The binder, a nanobody, covers a surface of a BrnT family toxin from an unclassified Methylobacterium that takes in the N-terminal tail, a histidine-bearing loop and the end of the C-terminal helix. All structures and binding effects described here are inferred by computation, and none has been observed experimentally.

Target sequence: MPPDGFEGDERKRVLNLEKHGIDFRDAIGVFDHPHLTVETIRNEEVRKVSLGKMDQCVIALVWTDRVGIIRVISARAARRDERQAYTARFGA

Starting nanobody sequence: EVQLVESGGGLVQPGGSLRLSCAASDYTFSSYDMGWYRQAPGKGREFVAAISYSGSTNYADSVKGRFTISRDNSKNTVYLQMNSLRAEDTAVYYCAALNSRRVNEDYWGQGTQVTVSS

Backbone model:
């Protein structure tokens, strides 16, 4: 589904790039390809995790919905259980 | 609610071709990622192909180079062109509208039978 727009904290973008080697600006590209979204709760806030391929690897993009705008929180390599969910839906 | 109707299945010999169609009833079809899945008797459902709203495609390894997924948003239809068919492609093929923003709100068609037999 096409998003209405993106936003993200610049400090978090830089930290995420240093920590995980993934730039938020690149990671949002997962929304343009087949991807799977699940919900999770952190600190009593509903957050969404979108699983999609970036550079032949499955990544997890963590975000919240801000009135139709995607606010990116983090981007990281997918965990084993997340990769398994992705491949059950879209194959290896 | 999205309603999906598959068509184009049938009996075909090995090496033959079929084209499946899936017509959707939802005005928001152009916003969905769409997929084809299949289920052979006694087996679980397996992924075949997917196409995003933007036209990006993904294929199961077993069908790469033989099957092509495409979409026509003006007709609310997704297609699966199946070439070089093999006996192992025999299955009921299901069209799915994949909701990537609302977890587990996929919509499924009722399926169309494809049988590859000499």

Residues are numbered sequentially along each chain, without an antibody numbering scheme. Every mutation is in the binder, and each variant is built on and compared with the incumbent, the best design so far.

## Variant 1: positions 53 and 99

Tyrosine 53 to lysine in CDR2 is paired with asparagine 99 to valine in CDR3. Tyr53 lies against target Met1, Pro2 and Asp32, hydrogen bonding to the last, while Asn99 only grazes target Arg89. The pair is predicted to diminish binding. No reliable pose emerges, and the blame cannot be divided between the mutations.

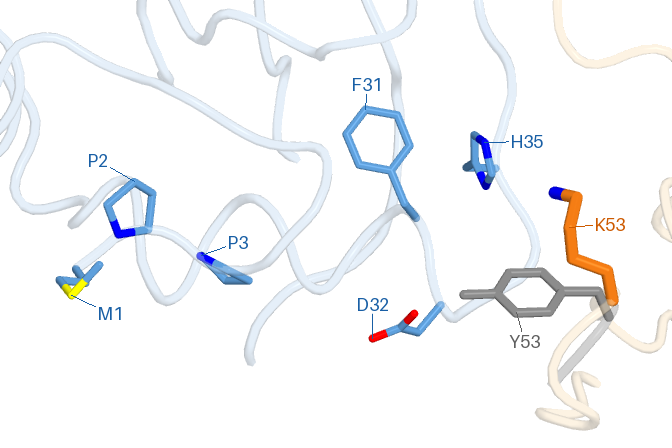
Tyrosine 53 to lysine near target Met1, Pro2 and Asp32, with the old side chain gray, the new one orange and target residues blue. Dashes in these pictures mark polar contacts in a single prediction; the discussion ignores those that don't recur across predictions.

## Variant 2: position 106

The mutation is aspartate 106 to tyrosine, at a CDR3 residue that forms a salt bridge with target Arg89. A much weaker binder is expected. The model cannot place it with confidence, but losing the negative charge opposite the arginine is a likely cause.

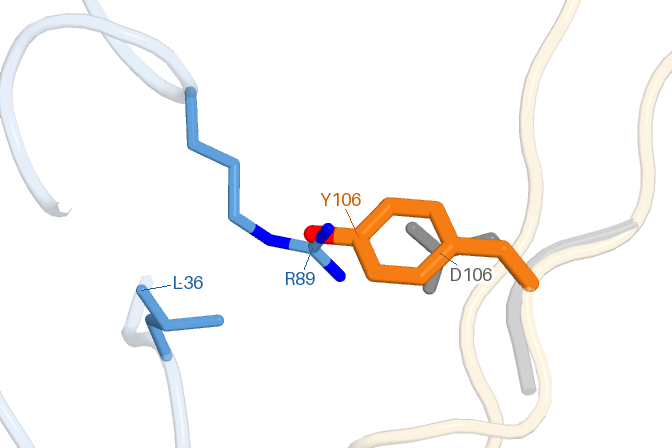
Aspartate 106 to tyrosine, laid onto the incumbent's pose near target Leu36 and Arg89.

## Variant 3: positions 101 and 106

Arginine 101 to asparagine accompanies aspartate 106 to tyrosine. In CDR3, Arg101 touches target Met1 and hydrogen bonds to the backbone of Pro2, while Asp106 pairs with target Arg89. Together they are predicted to diminish binding greatly, and the pose is uncertain. Tyr106 does comparable damage alone, so this says little about Asn101.

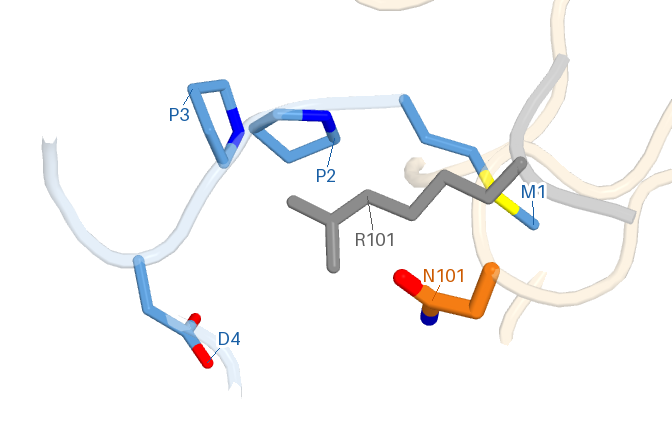
Arginine 101 to asparagine, laid onto the incumbent's pose near target Met1 through Asp4.

## Variant 4: position 53

Tyrosine 53 to lysine now comes alone, replacing the ring that meets target Met1, Pro2 and Asp32. Predicted binding is essentially unchanged, and the incumbent stays. Lys53 merely brushes target His35, while binder Ser52 gains contact with target Pro34. The tyrosine seems dispensable in this background, which points to Val99, or the combination, as the trouble in variant 1.

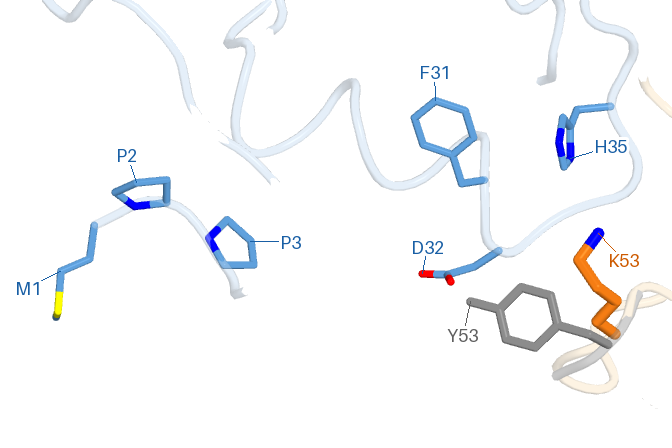
Tyrosine 53 to lysine near target Met1, Pro2, Asp32 and His35.

## Variant 5: positions 56 and 106

Serine 56 to valine joins aspartate 106 to tyrosine. Ser56, in CDR2, rests on target His33 and hydrogen bonds to it, and Asp106 supplies the bridge to target Arg89. This variant is expected to be a far weaker binder, with no dependable pose. Tyr106 could account for all of that, leaving the effect of Val56 unknown.

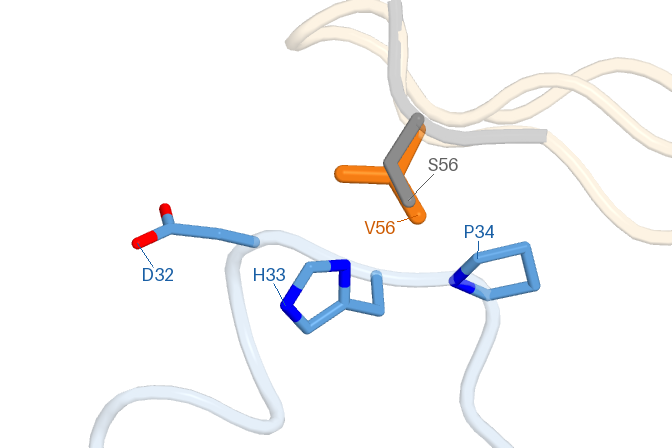
Serine 56 to valine, laid onto the incumbent's pose near target Asp32, His33 and Pro34.

## Variant 6: position 98

Leucine 98 to aspartate alters a CDR3 side chain nestled against target Arg89 and Phe90. The mutation is predicted to diminish binding sharply. No trustworthy pose results. An acid might seem a good partner for the arginine, but it probably loses the nonpolar contact with Phe90 and is costly to strip of water.

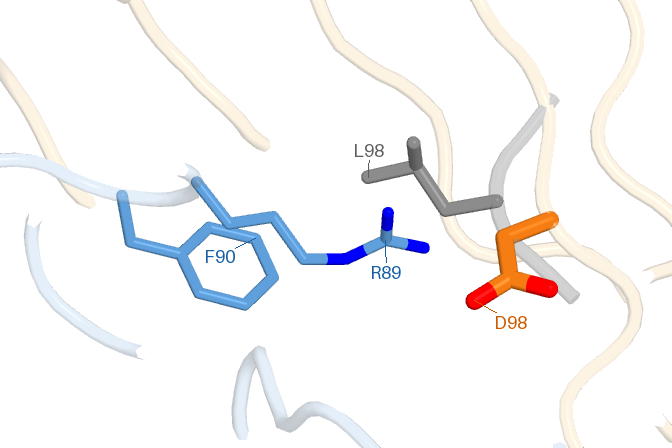
Leucine 98 to aspartate, laid onto the incumbent's pose near target Arg89 and Phe90.

## Variant 7: position 100

In CDR3, the mutation is serine 100 to aspartate. The serine sits against target His35 and hydrogen bonds to it and to the Met1 backbone, while its own backbone bonds to target Thr37. The expected result is a weaker binder. Its placement is unresolved, though a larger, charged group may fit poorly where a small hydroxyl serves.

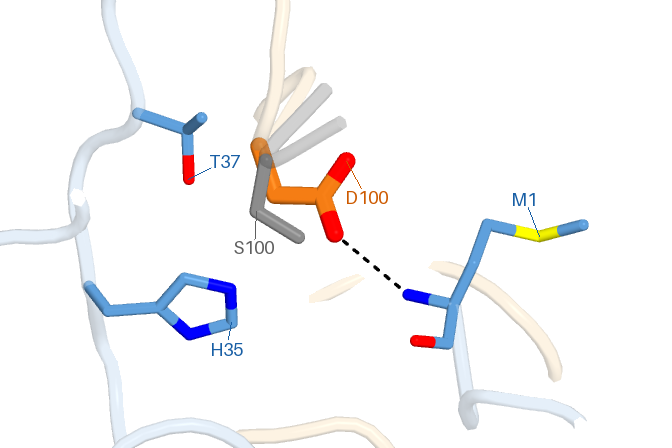
Serine 100 to aspartate near target Met1, His35 and Thr37.

## Variant 8: position 33

Aspartate 33 to glutamine changes a CDR1 residue that only skims target Met1, His33, Pro34 and His35. It is predicted to boost binding, and the variant becomes the incumbent. Gln33 hydrogen bonds to both the side chain and backbone of target His35, probably because the longer, neutral amide has more reach and can donate as well as accept.

Nearby, binder Tyr53 gains contact with target His35 but loses its bond to Asp32, and binder Ser100 loses its bond to His35. Binder Asn58 now meets target Pro34, and binder Arg101 lies near the similarly charged target Lys48.

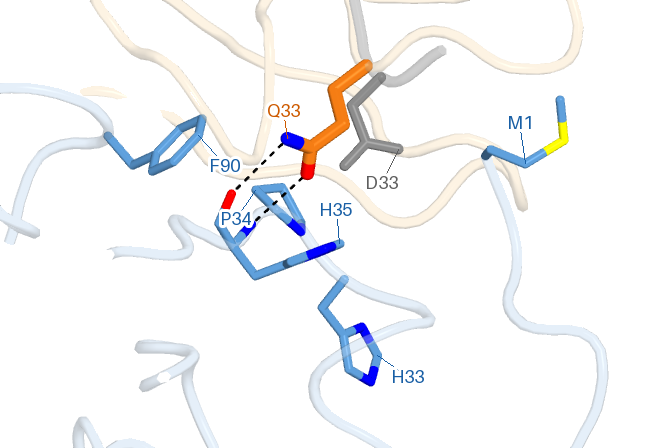
Aspartate 33 to glutamine near target His33, Pro34 and His35.

## Variant 9: positions 98 and 101

Leucine 98 to valine comes with arginine 101 to tyrosine. Leu98 contacts target Arg89 and Phe90, and Arg101 sits close to the positive charge of target Lys48. The variant is expected to be a stronger binder, so both mutations carry forward.

Val98 keeps the same partners. Tyr101 settles against target Pro3, Phe31, Trp63 and Ile70, hydrogen bonds to the backbones of Met1 and Pro2, and uses its own backbone to bond with His35. Binder Asn99 loses a backbone bond to target Arg89, and binder Val103 leaves target Leu36. Trading charge repulsion for an aromatic ring in a hydrophobic pocket is a plausible explanation, though neither mutation is isolated here.

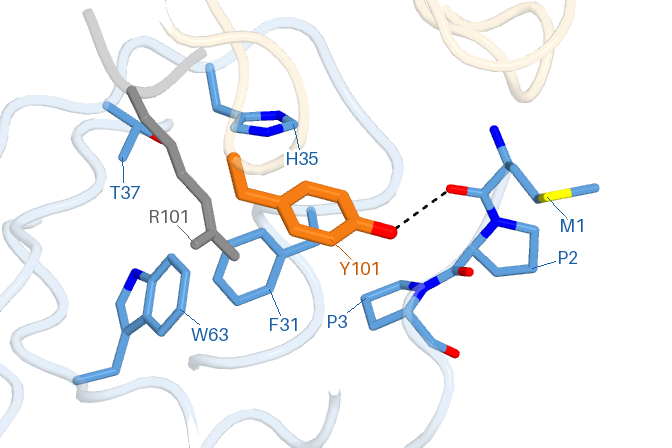
Arginine 101 to tyrosine near target Pro3, Phe31 and Trp63, with the old binder laid onto the new pose.

## Variant 10: positions 53 and 99

Tyrosine 53 to tryptophan is combined with asparagine 99 to alanine. Tyr53 now covers target Met1, Pro2 and Phe31 and bonds to the Phe31 backbone. Asn99 touches target Leu36 and bonds to the Thr37 backbone. The combination is predicted to boost binding, and both mutations enter the incumbent. Trp53 keeps the tyrosine's contacts, while Ala99 makes only glancing contact with target His35 and Arg89. These contacts do not explain the gain.

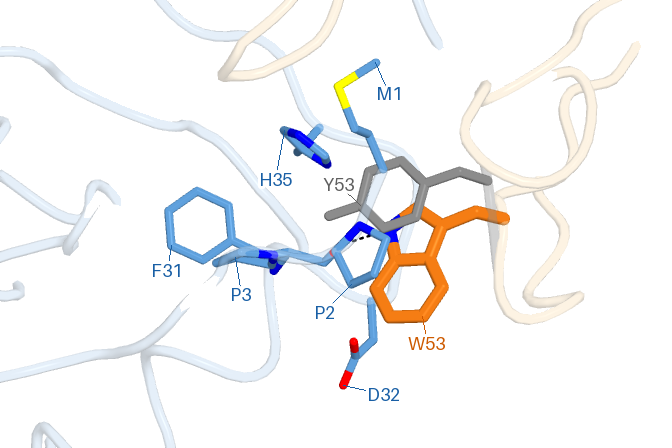
Tyrosine 53 to tryptophan near target Met1, Pro2 and Phe31.

## Variant 11: position 98

Valine 98 to leucine restores the starting residue at a position that now touches target Phe90. A stronger binder is expected, and it takes over as incumbent. Leu98 has the same partner, and binder Arg102 loses contact with target Met1. The longer side chain may simply fit the phenyl ring better. This suggests that Tyr101 drove the gain in variant 9.

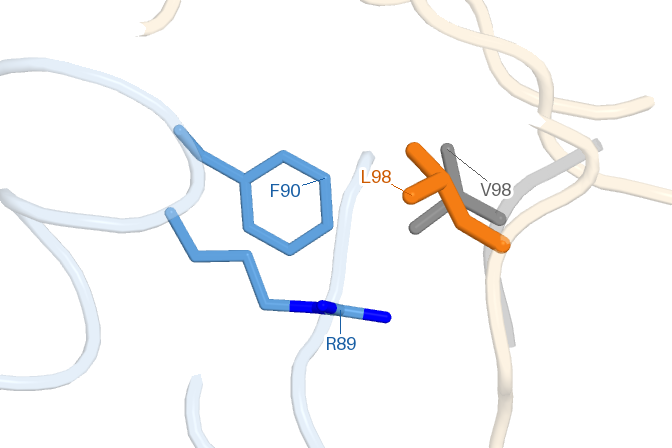
Valine 98 to leucine near target Arg89 and Phe90.

## Variant 12: position 33

Glutamine 33 to tryptophan replaces the amide that hydrogen bonds to target His35. It is predicted to diminish binding severely. Trp33 spreads over target Asp32 through His35 without those bonds. Binder Arg102 regains target Met1, but binder Ala50 loses target Pro34, and binder Ser52 loses its hold on target Asp32 and His33. The bulky ring probably pries CDR2 away from the loop.

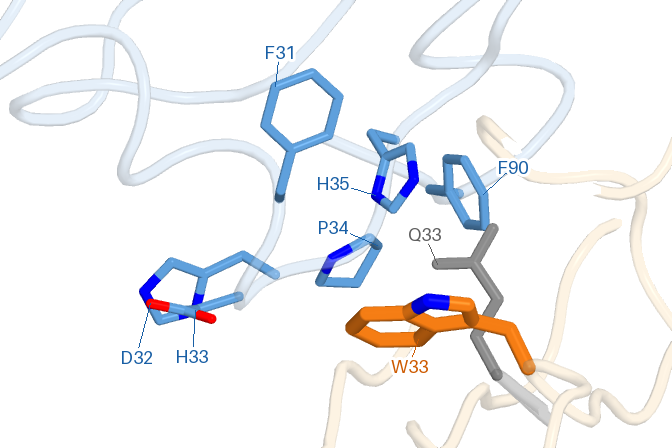
Glutamine 33 to tryptophan near target Asp32 through His35.

## Variant 13: position 98

Leucine 98 to proline changes the side chain that leans on target Phe90. The variant is expected to bind far more weakly, and the model finds no convincing pose. Proline has less reach and no backbone NH, so it may both shrink the contact and distort the base of CDR3.

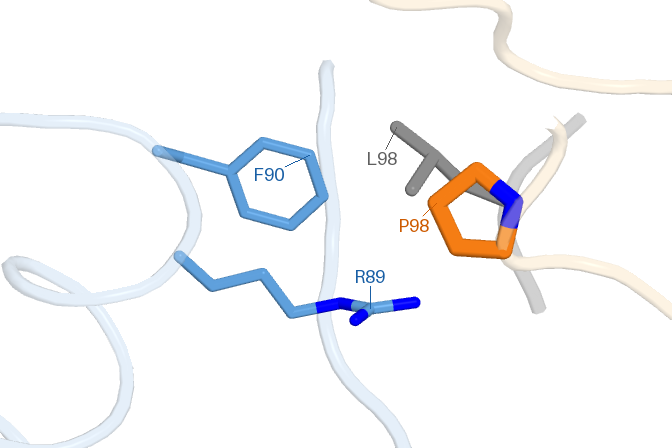
Leucine 98 to proline, laid onto the incumbent's pose near target Arg89 and Phe90.

## Variant 14: position 31

Serine 31 to valine falls in CDR1, where the serine touches target Met1 and shares a backbone-to-backbone hydrogen bond with it. The prediction is a large drop in binding. Val31 holds no persistent target contact. Binder Trp53 loses target Pro2 and its bond to Phe31, and binder Tyr101 loses its bond to target Pro2. The branched side chain may displace the tail that these residues hold together.

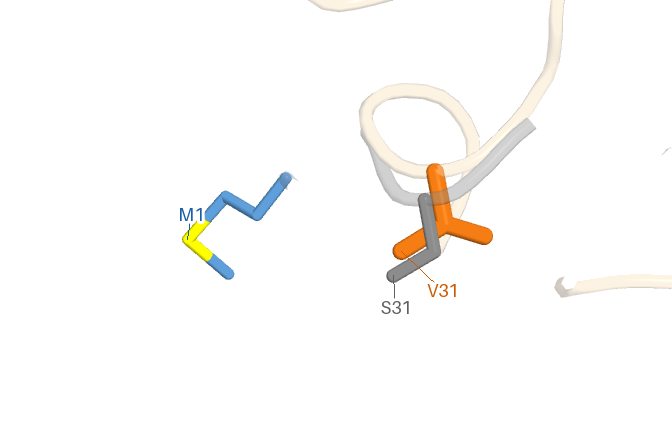
Serine 31 to valine near target Met1.

## Variant 15: position 53

Tryptophan 53 to tyrosine is a reversion. The tryptophan spans target Met1, Pro2, Phe31 and His35 and bonds to the Phe31 backbone. With tyrosine, the design is expected to be a weaker binder. Tyr53 adds a hydrogen bond to target Asp32 but lacks the His35 contact, and binder Ser31 no longer nestles against target Met1. The broader indole appears worth more than the extra bond, supporting a role for Trp53 in variant 10.

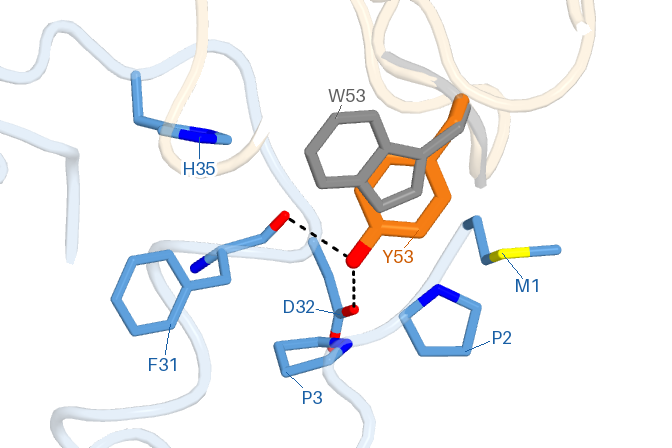
Tryptophan 53 to tyrosine near target Phe31, Asp32 and His35.

## Variant 16: positions 102 and 106

Arginine 102 to leucine is made alongside aspartate 106 to tryptophan. These CDR3 residues form salt bridges with target Asp4 and Arg89, respectively. The pair is predicted to diminish binding drastically, with no credible pose. Removing both charge pairs is the likely reason, but given the earlier results at 106, the importance of Arg102 remains open.

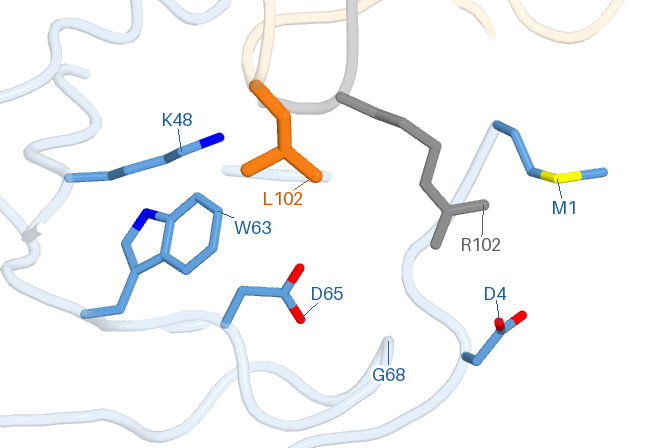
Arginine 102 to leucine, laid onto the incumbent's pose near target Met1, Asp4 and Lys48.

## Variant 17: positions 98 and 101

Leucine 98 to aspartate is coupled with tyrosine 101 to valine. Leu98 contacts target Phe90, and Tyr101 fills the pocket around target Phe31, Trp63 and Ile70 while bonding to the tail and His35. A much weaker binder is expected, and its position is uncertain. Valine probably underfills the pocket, but Asp98 is very damaging alone in variant 6, so valine's share is unknown.

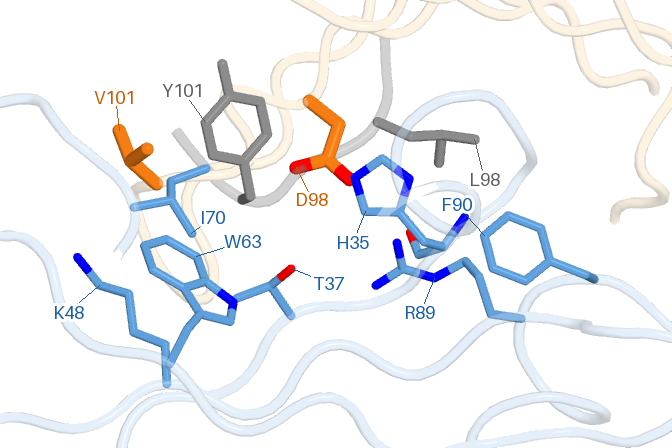
Tyrosine 101 to valine and leucine 98 to aspartate near target Trp63, Ile70, Arg89 and Phe90.

## Variant 18: position 52

Serine 52 to alanine removes a CDR2 hydroxyl from a residue that bonds to the backbone of target Asp32 and touches His33. Expected binding hardly moves, and the incumbent is kept. Ala52 rests on target His33 and Pro34, while binder Ser54 gains contact with target Asp32. The added packing may offset the lost bond.

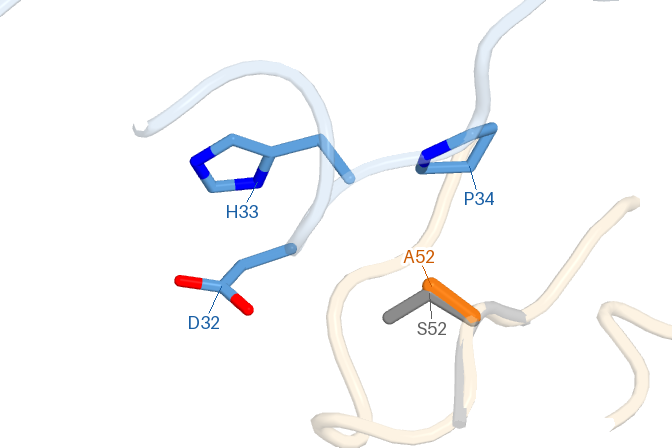
Serine 52 to alanine near target Asp32, His33 and Pro34.

## Variant 19: position 56

Serine 56 to threonine adds a methyl group to a residue that touches and hydrogen bonds to target His33. It is predicted to leave binding about the same and is not adopted. Thr56 stays against His33 but bonds to the target Asp32 backbone instead, apparently an even trade.

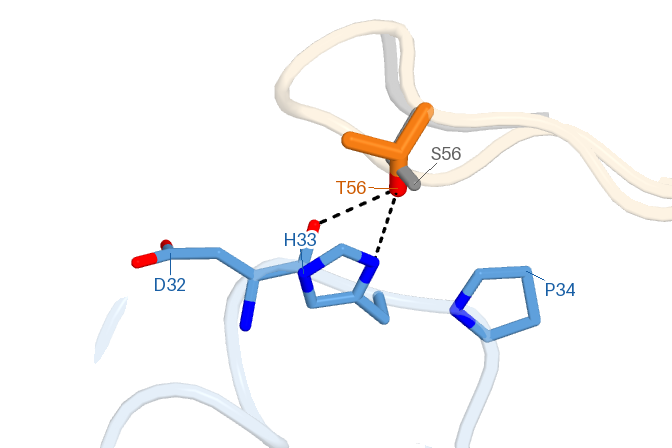
Serine 56 to threonine near target Asp32, His33 and Pro34.

## What the predictions favor

The best design overall is variant 11, which has a confidently modelled interface and is expected to be a far stronger binder than the start. It carries aspartate 33 to glutamine, tyrosine 53 to tryptophan, asparagine 99 to alanine and arginine 101 to tyrosine, with Leu98 restored.

Its sequence: EVQLVESGGGLVQPGGSLRLSCAASDYTFSSYQMGWYRQAPGKGREFVAAISWSGSTNYADSVKGRFTISRDNSKNTVYLQMNSLRAEDTAVYYCAALASYRVNEDYWGQGTQVTVSS

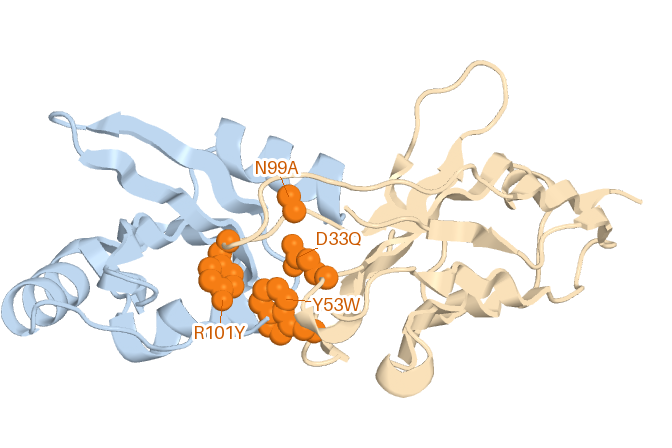
The whole final complex, with the target pale blue, the binder pale orange and side chains that differ from the start shown as orange spheres.

Around the target's tail and neighboring pocket, the predictions favor aromatic binder residues: tyrosine at 101 against target Phe31, Trp63 and Ile70, and tryptophan at 53 over target Met1 and Pro2. A small serine at 31 appears to help hold that tail. Binder Arg102 pairs with target Asp4, though neither it nor Ala99 is tested alone.

Along the histidine loop, they favor glutamine at binder position 33 to hydrogen bond with target His35, and serine over aspartate at 100. Positions 52 and 56 tolerate the small substitutions tried.

At the C-terminal helix, they favor binder Leu98 against target Phe90 and binder Asp106 opposite target Arg89, alongside the untested framework contacts from Tyr37 and Phe47.

The changes to avoid in the binder, on these predictions, are an aromatic in place of the acid at 106, aspartate or proline at 98, aspartate at 100, valine at 31 and the bulk of tryptophan at 33.